Side-chain replacements in a minibinder against a Paenibacillus Knr4/Smi1-like protein

The target is a Knr4/Smi1-like domain-containing protein from Paenibacillus.

Target sequence: MWRIDHENKYKPLDLNIVGEVETTLGYKLPKSYIELLGIQNGGELQKNVIHCEKKTGTKSVCTGRFYPLEKVAINFQEHINIIEEQLAFSDHNRDIYQSYKMILPISVENHGYVCLDYRNSLTDPSVVYFYDEDLVDYYIASSFDDFLKKLFSLDLM

Starting minibinder sequence: QKLEFEDFNEEQQEMIEEAREILEQHKDEAKVSPEIFLKDLKEAFLDLMAKYPGKLTNEEFEEFVRYQREEVREVLQ

Backbone model:
């Protein structure tokens, strides 16, 4: 469930653009992600905290603000540009950085992004958290459906 | 139904005790800027909750958050 968009900032999802976005990206978008955007095309979720993990431990993160679908491909190009800049500077971790061209940011808060992870499937992505200051990813969930089930709230007011 | 401290499991009680220390560390900020206080508190609680994945369910985390909401409101009064 979304935090309500009282200012009507988000244009209703145009279902005609889903196929265009998928063609541009080369990826299939999860049905549950499209259904979520069909209720409200972007913004913040009410349950917006999730645990994610890496080899050395766990982290709790905010999911931030989800992009409206019409911004996803443009924001992906910016993500690609960031990766290319790092590849130009570093001989280290080149294989992992190259692999980040196959994770699709769908939300942002500060330098952290919830991403659909297409590194193992163009049609059935998992979900990761990507932190662009360190160029590291953390595992969240095996699917977008599973991601939605793992969300919880940290509303202190 | 309102939960009391005694209604929480051992791991939730540990989190509540740690959260009390966090609230005490930040309480003076609440008088200066409620906005900065809430931001700093949210960050500290994210770090706290990261210690407990696999030990608590999402419902148990949300019970903790509801309990803390009452404590936060008291500090802000």
């Amino acid at each position: 469930m979304w935090r309500i968009d009282h200012e009507n900032k988000y244009k209703p999802l145009d279902l005609n653009i889903v196929g265009e976005v998928e063609t541009t990206l080369g990826y299939k978008l999860p049905k549950s992600y499209i259904e979520l955007l069909g209720i409200q095309n972007g913004g913040e979720l009410q349950k917006n905290v999730i645990h994610c993990e890496k080899k050395t431990g766990t982290k709790s993160v905010c999911t931030g603000r989800f992009y409206p679908l019409e911004k996803v491909a443009i924001n992906f190009q910016e993500h690609i540009n960031i990766i290319e800049e790092q590849l130009a500077f570093s001989d280290h971790n080149r294989d992992i950085y190259q692999s980040y061209k196959m994770i699709l940011p769908i939300s942002v808060e500060n330098h952290g992004y919830v991403c659909l992870d297409y590194r193992n499937s163009l049609t059935d992505p998992s979900v990761v958290y990507f932190y662009d200051e360190d160029l590291v990813d953390y595992y969240i969930a095996s699917s977008f459906d599973d991601f939605l089930k793992k969300l919880f709230s940290l509303d202190l007011m | 139904q309102k939960l009391e401290f005694e209604d929480f499991n051992e791991e939730q009680q540990e989190m509540i005790e740690e959260a009390r220390e966090i609230l005490e560390q930040h309480k003076d900020e609440a008088k200066v800027s409620p906005e900065i206080f809430l931001k700093d508190l949210k960050e500290a609680f994210l770090d706290l909750m990261a210690k407990y994945p696999g030990k608590l369910t999402n419902e148990e985390f949300e019970e903790f958050v509801r309990y803390q909401r009452e404590e936060v409101r008291e500090v802000l009064q």

Nothing here has been measured, and every structure and change in binding is a computed prediction.

The first variant makes L38->M and R69->Y in the starting binder, our initial reference. L38, in helix 2, touches target M157. R69, in helix 3, lies against target L156 and M157 and hydrogen bonds to the backbone of D155. If these replacements are introduced, binding is predicted to weaken greatly. The complex cannot be modelled reliably, so there are no new contacts to interpret, and both are dropped.

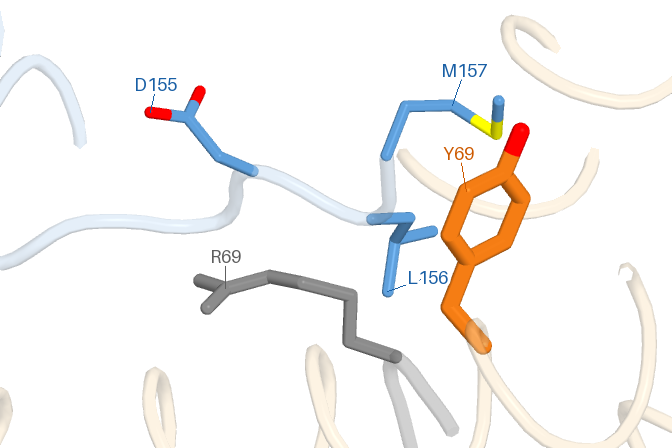
R69->Y laid onto the reference pose near target D155, L156 and M157, with the old side chain gray, the new one orange and target residues blue. In every panel, a dashed line is a polar contact in that particular model; the text goes by what most predictions agree on, which may be fewer bonds.

The next variant combines L41->A, P53->K and R69->N. Binder L41 rests on target L156, loop residue P53 on target H51 and T58, and R69 on target D155 through M157. With these in place, predicted binding falls steeply, and no dependable pose emerges. Shortening L41 and R69 may strip cover from the hydrophobic L156, but any of the replacements could be responsible. The reference stands.

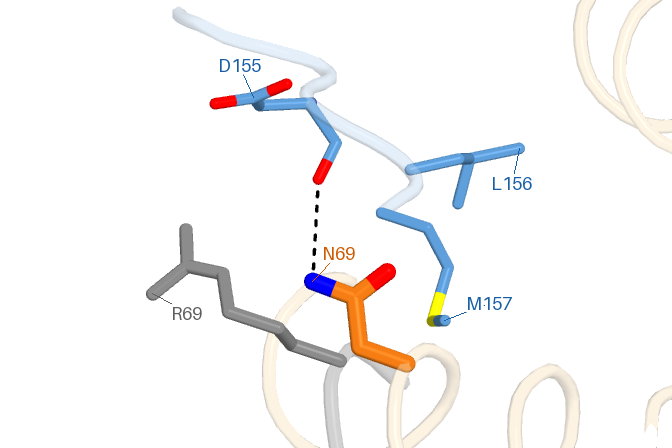
R69->N beside target D155, L156 and M157.

Now consider A50->L with E62->K. Binder A50 touches target K59 and hydrogen bonds through its backbone to T58 and S60. Binder E62 forms a salt bridge with target K47, touches F152 and hydrogen bonds to the S153 backbone. The prediction is much reduced binding, with the binder's placement unresolved. Lysine would face a like charge, and leucine may crowd a close backbone approach. Neither is kept.

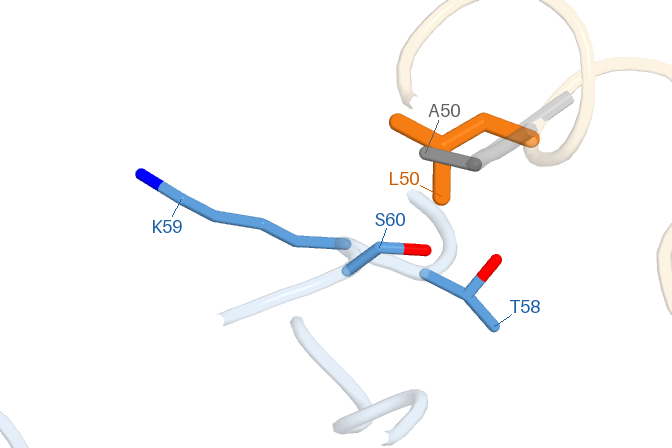
A50->L beside target T58, K59 and S60.

R69->E alone changes the binder arginine lying along target D155, L156 and M157. If you make this replacement, predicted binding goes down. The glutamate only grazes those residues, and the backbone hydrogen bond is gone. Glutamate cannot donate that bond, and its charge is probably unwelcome beside target D155. Arginine stays.

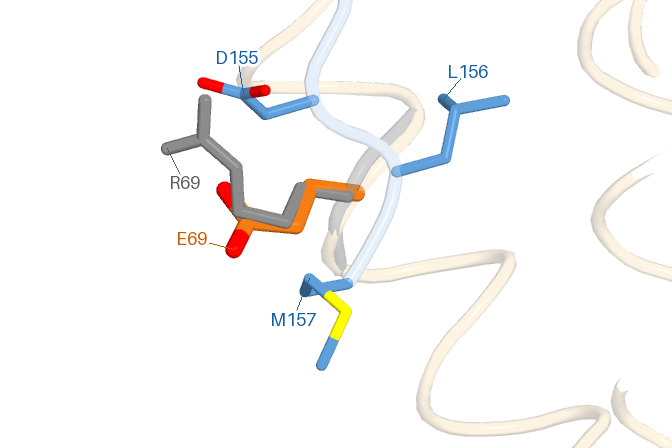
R69->E beside target D155, L156 and M157.

Next come F45->H, A50->I and L76->F. Binder F45 covers target L154 and L156, A50 sits against the target strand at T58 through S60, and L76 touches target M157. The model reports impaired binding. H45 retains only L156, F76 still meets M157, and I50 now contacts target E109 and N110. Binder L46 loses target S60 and P53 loses target H51, while N58, Q68 and R73 gain contacts. A bulky residue at 50 may push the binder off the strand, though this is not isolated. The reference is unchanged.

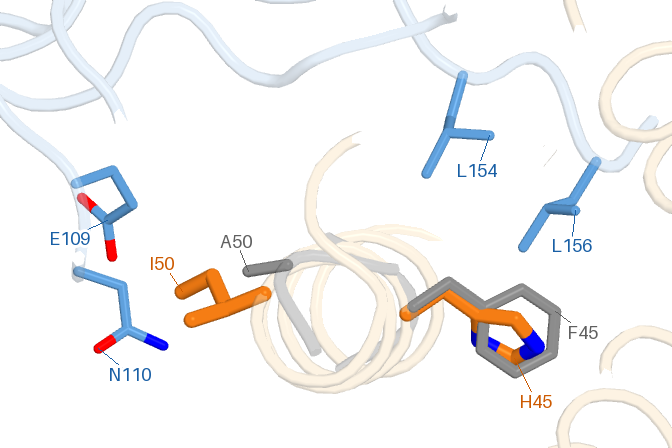
A50->I and F45->H with target E109, N110, L154 and L156, the old binder laid onto the new pose.

Another variant joins A50->S, F61->Y and R69->Y. Binder F61 lies against target H51 and F152, A50 against target T58 through S60, and R69 against target D155 through M157. This binder should bind far less avidly than the reference, according to the model, which cannot settle on an arrangement. Each replacement brings a hydroxyl that could be costly to bury, but the cause is unresolved. All are discarded.

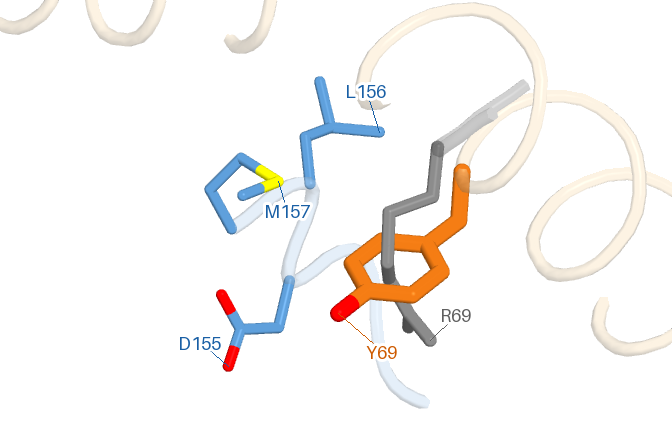
R69->Y beside target D155, L156 and M157.

F61->Q, V72->W and L76->I all alter helix 3, where the old residues touch target H51 and F152, L156, and M157, respectively. If they are introduced, binding is expected to weaken sharply. No trustworthy complex results. Losing an aromatic ring at 61 or forcing one in at 72 could each be disruptive, and the reference stays.

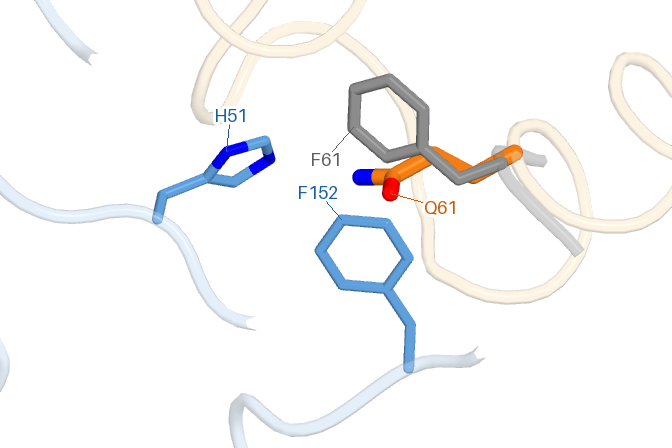
F61->Q beside target H51 and F152.

V32->I and P53->A come together. Binder V32, in helix 1, has no steady target contact, while P53 touches target H51 and T58. With the pair in place, predicted binding rises. A53 touches the same residues and I32 still makes no lasting contact, so contacts do not explain the gain. A more adaptable loop or better internal packing might. Both are carried into the new reference.

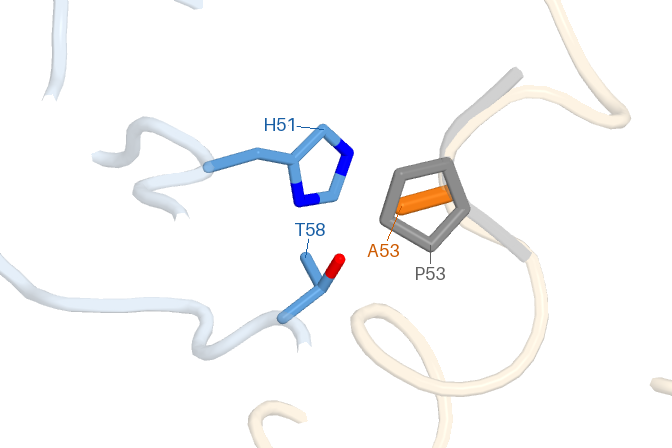
P53->A beside target H51 and T58.

M49->V changes a helix 2 residue that lies against target F152 and L154. The prediction is enhanced binding. The valine keeps F152 and meets target H51 in place of L154. A shorter side chain probably lets the helix settle closer to the target strand. This variant becomes the reference.

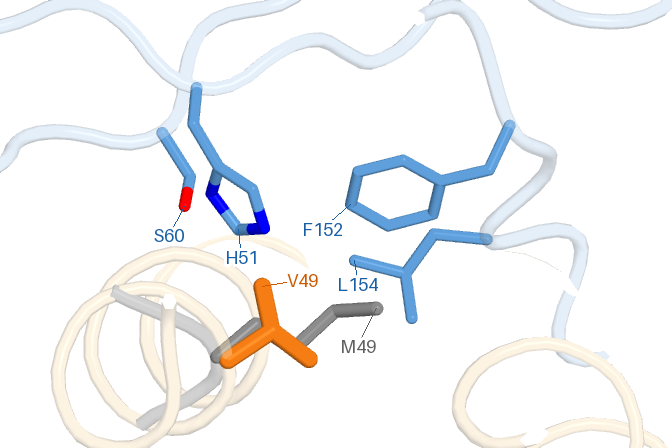
M49->V among target H51, S60, F152 and L154.

N58->P, E62->D and V65->S run along helix 3. Binder N58 hydrogen bonds to the backbone of target K150 and L151 and touches F152. E62 engages target K47, F152 and S153, and V65 touches target L154. If you make these replacements, predicted binding goes up. P58 gives up the hydrogen bonds and rests on target K150. D62 keeps the glutamate's contacts, salt bridge included, and adds a hydrogen bond to target S153. S65 still touches L154 and bonds to the backbone of target S153 and D155. Elsewhere, binder K42 gains a bond to the target L154 backbone and contact with L156, and binder V49 gains a backbone bond to target H51. Short polar side chains seem to suit this loop's exposed backbone, but the credit belongs to the set, which forms the new reference.

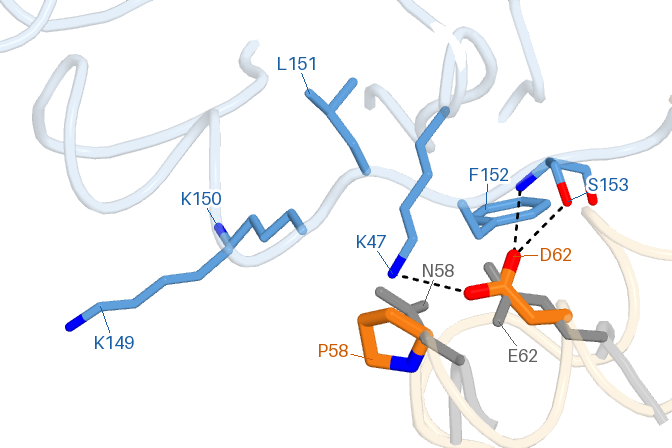
E62->D and N58->P with target K47 and K149 through S153.

The next pair is L41->Q and V72->I. Binder L41 rests on target L156, while V72 now only brushes target L156 and M157. The model gives severely impaired binding. I72 reaches L156, but Q41 hardly does, and binder L76 loses target M157. A polar amide is probably a poor substitute for leucine on this greasy patch, although isoleucine may share the blame. Neither is retained.

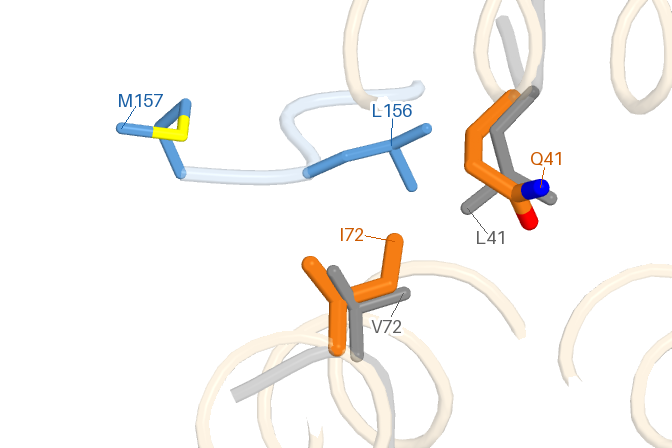
V72->I and L41->Q beside target L156 and M157.

L46->F and L76->F enlarge two binder leucines. L46 nestles against target S60, C62 and L154, with a backbone hydrogen bond to S60, and L76 touches target M157. This binder is expected to bind much less avidly than the reference. It adopts a different pose, with F76 still on M157 but F46 against target R3, E44, Q46 and N48. The ring may not fit the original site of L46. The reference holds.

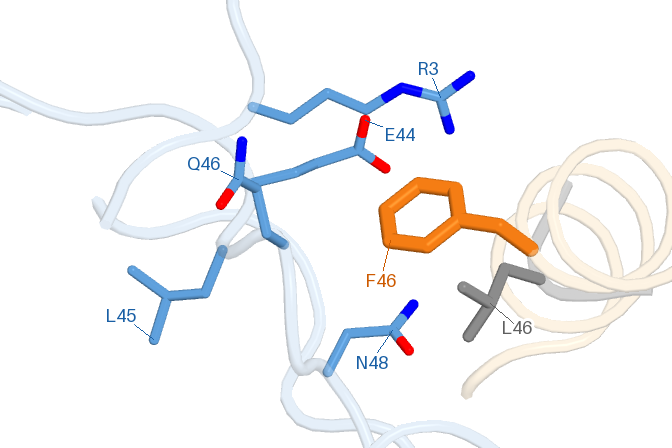
L46->F with target R3, E44, L45, Q46 and N48, the old binder laid onto the new pose.

L41->K, K42->G and R69->K change binder residues that all touch target L156. K42 also touches target L154 and bonds to its backbone, and R69 touches target D155. If these are introduced, predicted binding weakens greatly. K41 bonds to the D155 backbone, K69 touches only D155, and G42 scarcely reaches L156. Binder L46 picks up L156, but F45 loses it and L76 loses target M157. Uncovering L156 is a likely cost, and glycine may also loosen the helix. The set is dropped.

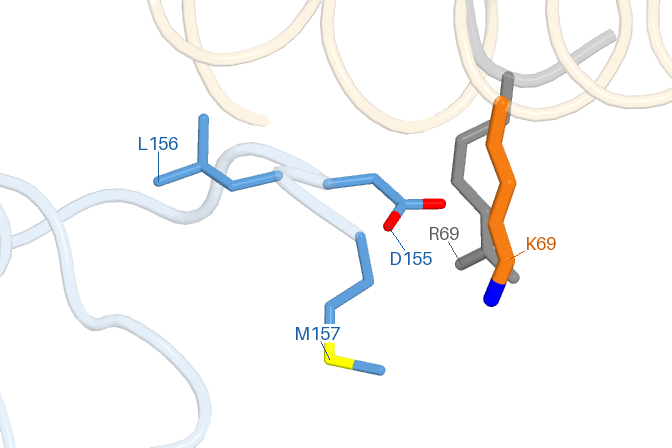
R69->K beside target D155, L156 and M157.

R69->D on its own replaces the binder arginine resting on target D155 and L156. With aspartate in place, predicted binding falls. D69 trades those contacts for a hydrogen bond to the target M157 backbone, and binder R73 gains contact with M157. As with glutamate, a shorter, negative side chain seems ill suited to the neighborhood of D155. Arginine remains.

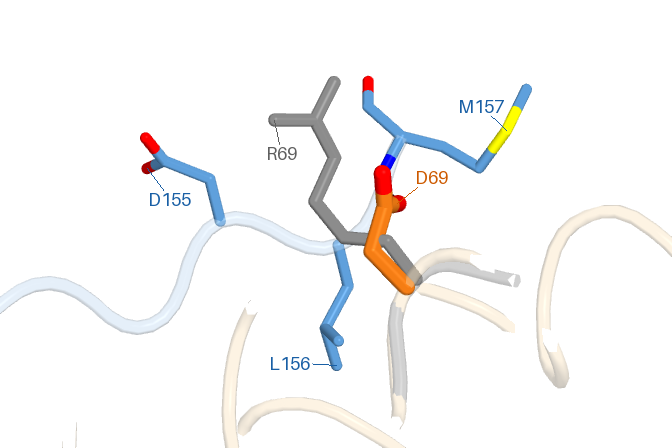
R69->D beside target D155, L156 and M157.

Consider L38->H, L46->F and R69->I. Binder L38 touches target M157, L46 touches target S60, C62 and L154, and R69 touches target D155 and L156. The prediction is greatly reduced binding, with no reliable placement. This fits the earlier suspicion about phenylalanine at 46 without isolating it. None is carried forward.

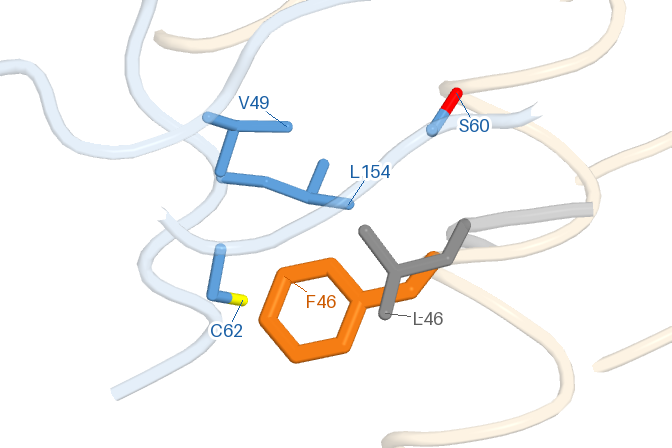
L46->F laid onto the reference pose near target V49, S60, C62 and L154.

V49->A trims a binder valine that now touches target F152 and L154 and hydrogen bonds through its backbone to target H51. If you make this replacement, predicted binding stays about level. A49 keeps the H51 bond and F152 but loses L154. Binder L38 gains target L156, while K42 and S65 lose their bonds to the backbone of target L154 and S153, respectively. Compactness may matter more here than valine's exact shape. Valine is retained.

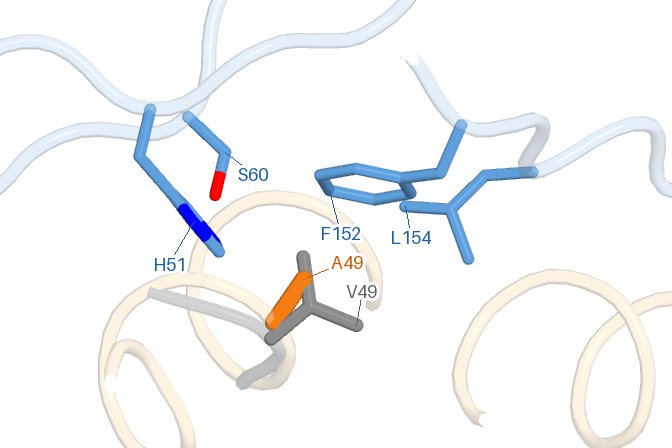
V49->A among target H51, S60, F152 and L154.

The best design therefore carries V32->I, M49->V, P53->A, N58->P, E62->D and V65->S. It is predicted to bind far better than the starting binder, with a confidently modelled interface.

Final sequence: QKLEFEDFNEEQQEMIEEAREILEQHKDEAKISPEIFLKDLKEAFLDLVAKYAGKLTPEEFDEFSRYQREEVREVLQ

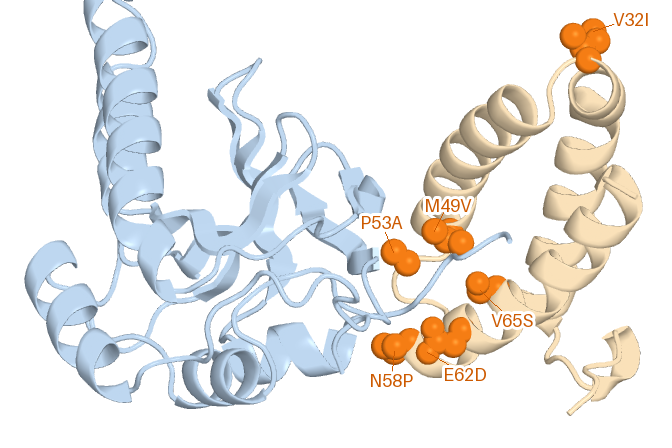
The whole final complex, with the target pale blue, the binder pale orange and side chains that differ from the start as orange spheres.

The predictions favor a binder that covers the target's hydrophobic tail while satisfying its backbone. Binder L38, L41, F45, L46, F61, F64 and L76 supply nonpolar contact across target F152, L154, L156 and M157. Against the target strands at H51 and T58 through S60, compact residues are favored: valine or alanine at binder position 49, and alanine at 50 and 53. Along target K150 through D155, the favored combination is binder P58, an acidic D62 paired with target K47, and a small hydrogen-bonding S65. Binder K42 and R69 add long, positive side chains beside target L156.

The clearest thing to avoid is an acid at binder position 69. The predictions also discourage extra bulk at 46 or 50, a small or polar residue at 41, and a positive charge at 62, though those lessons rest on combined replacements and are less certain.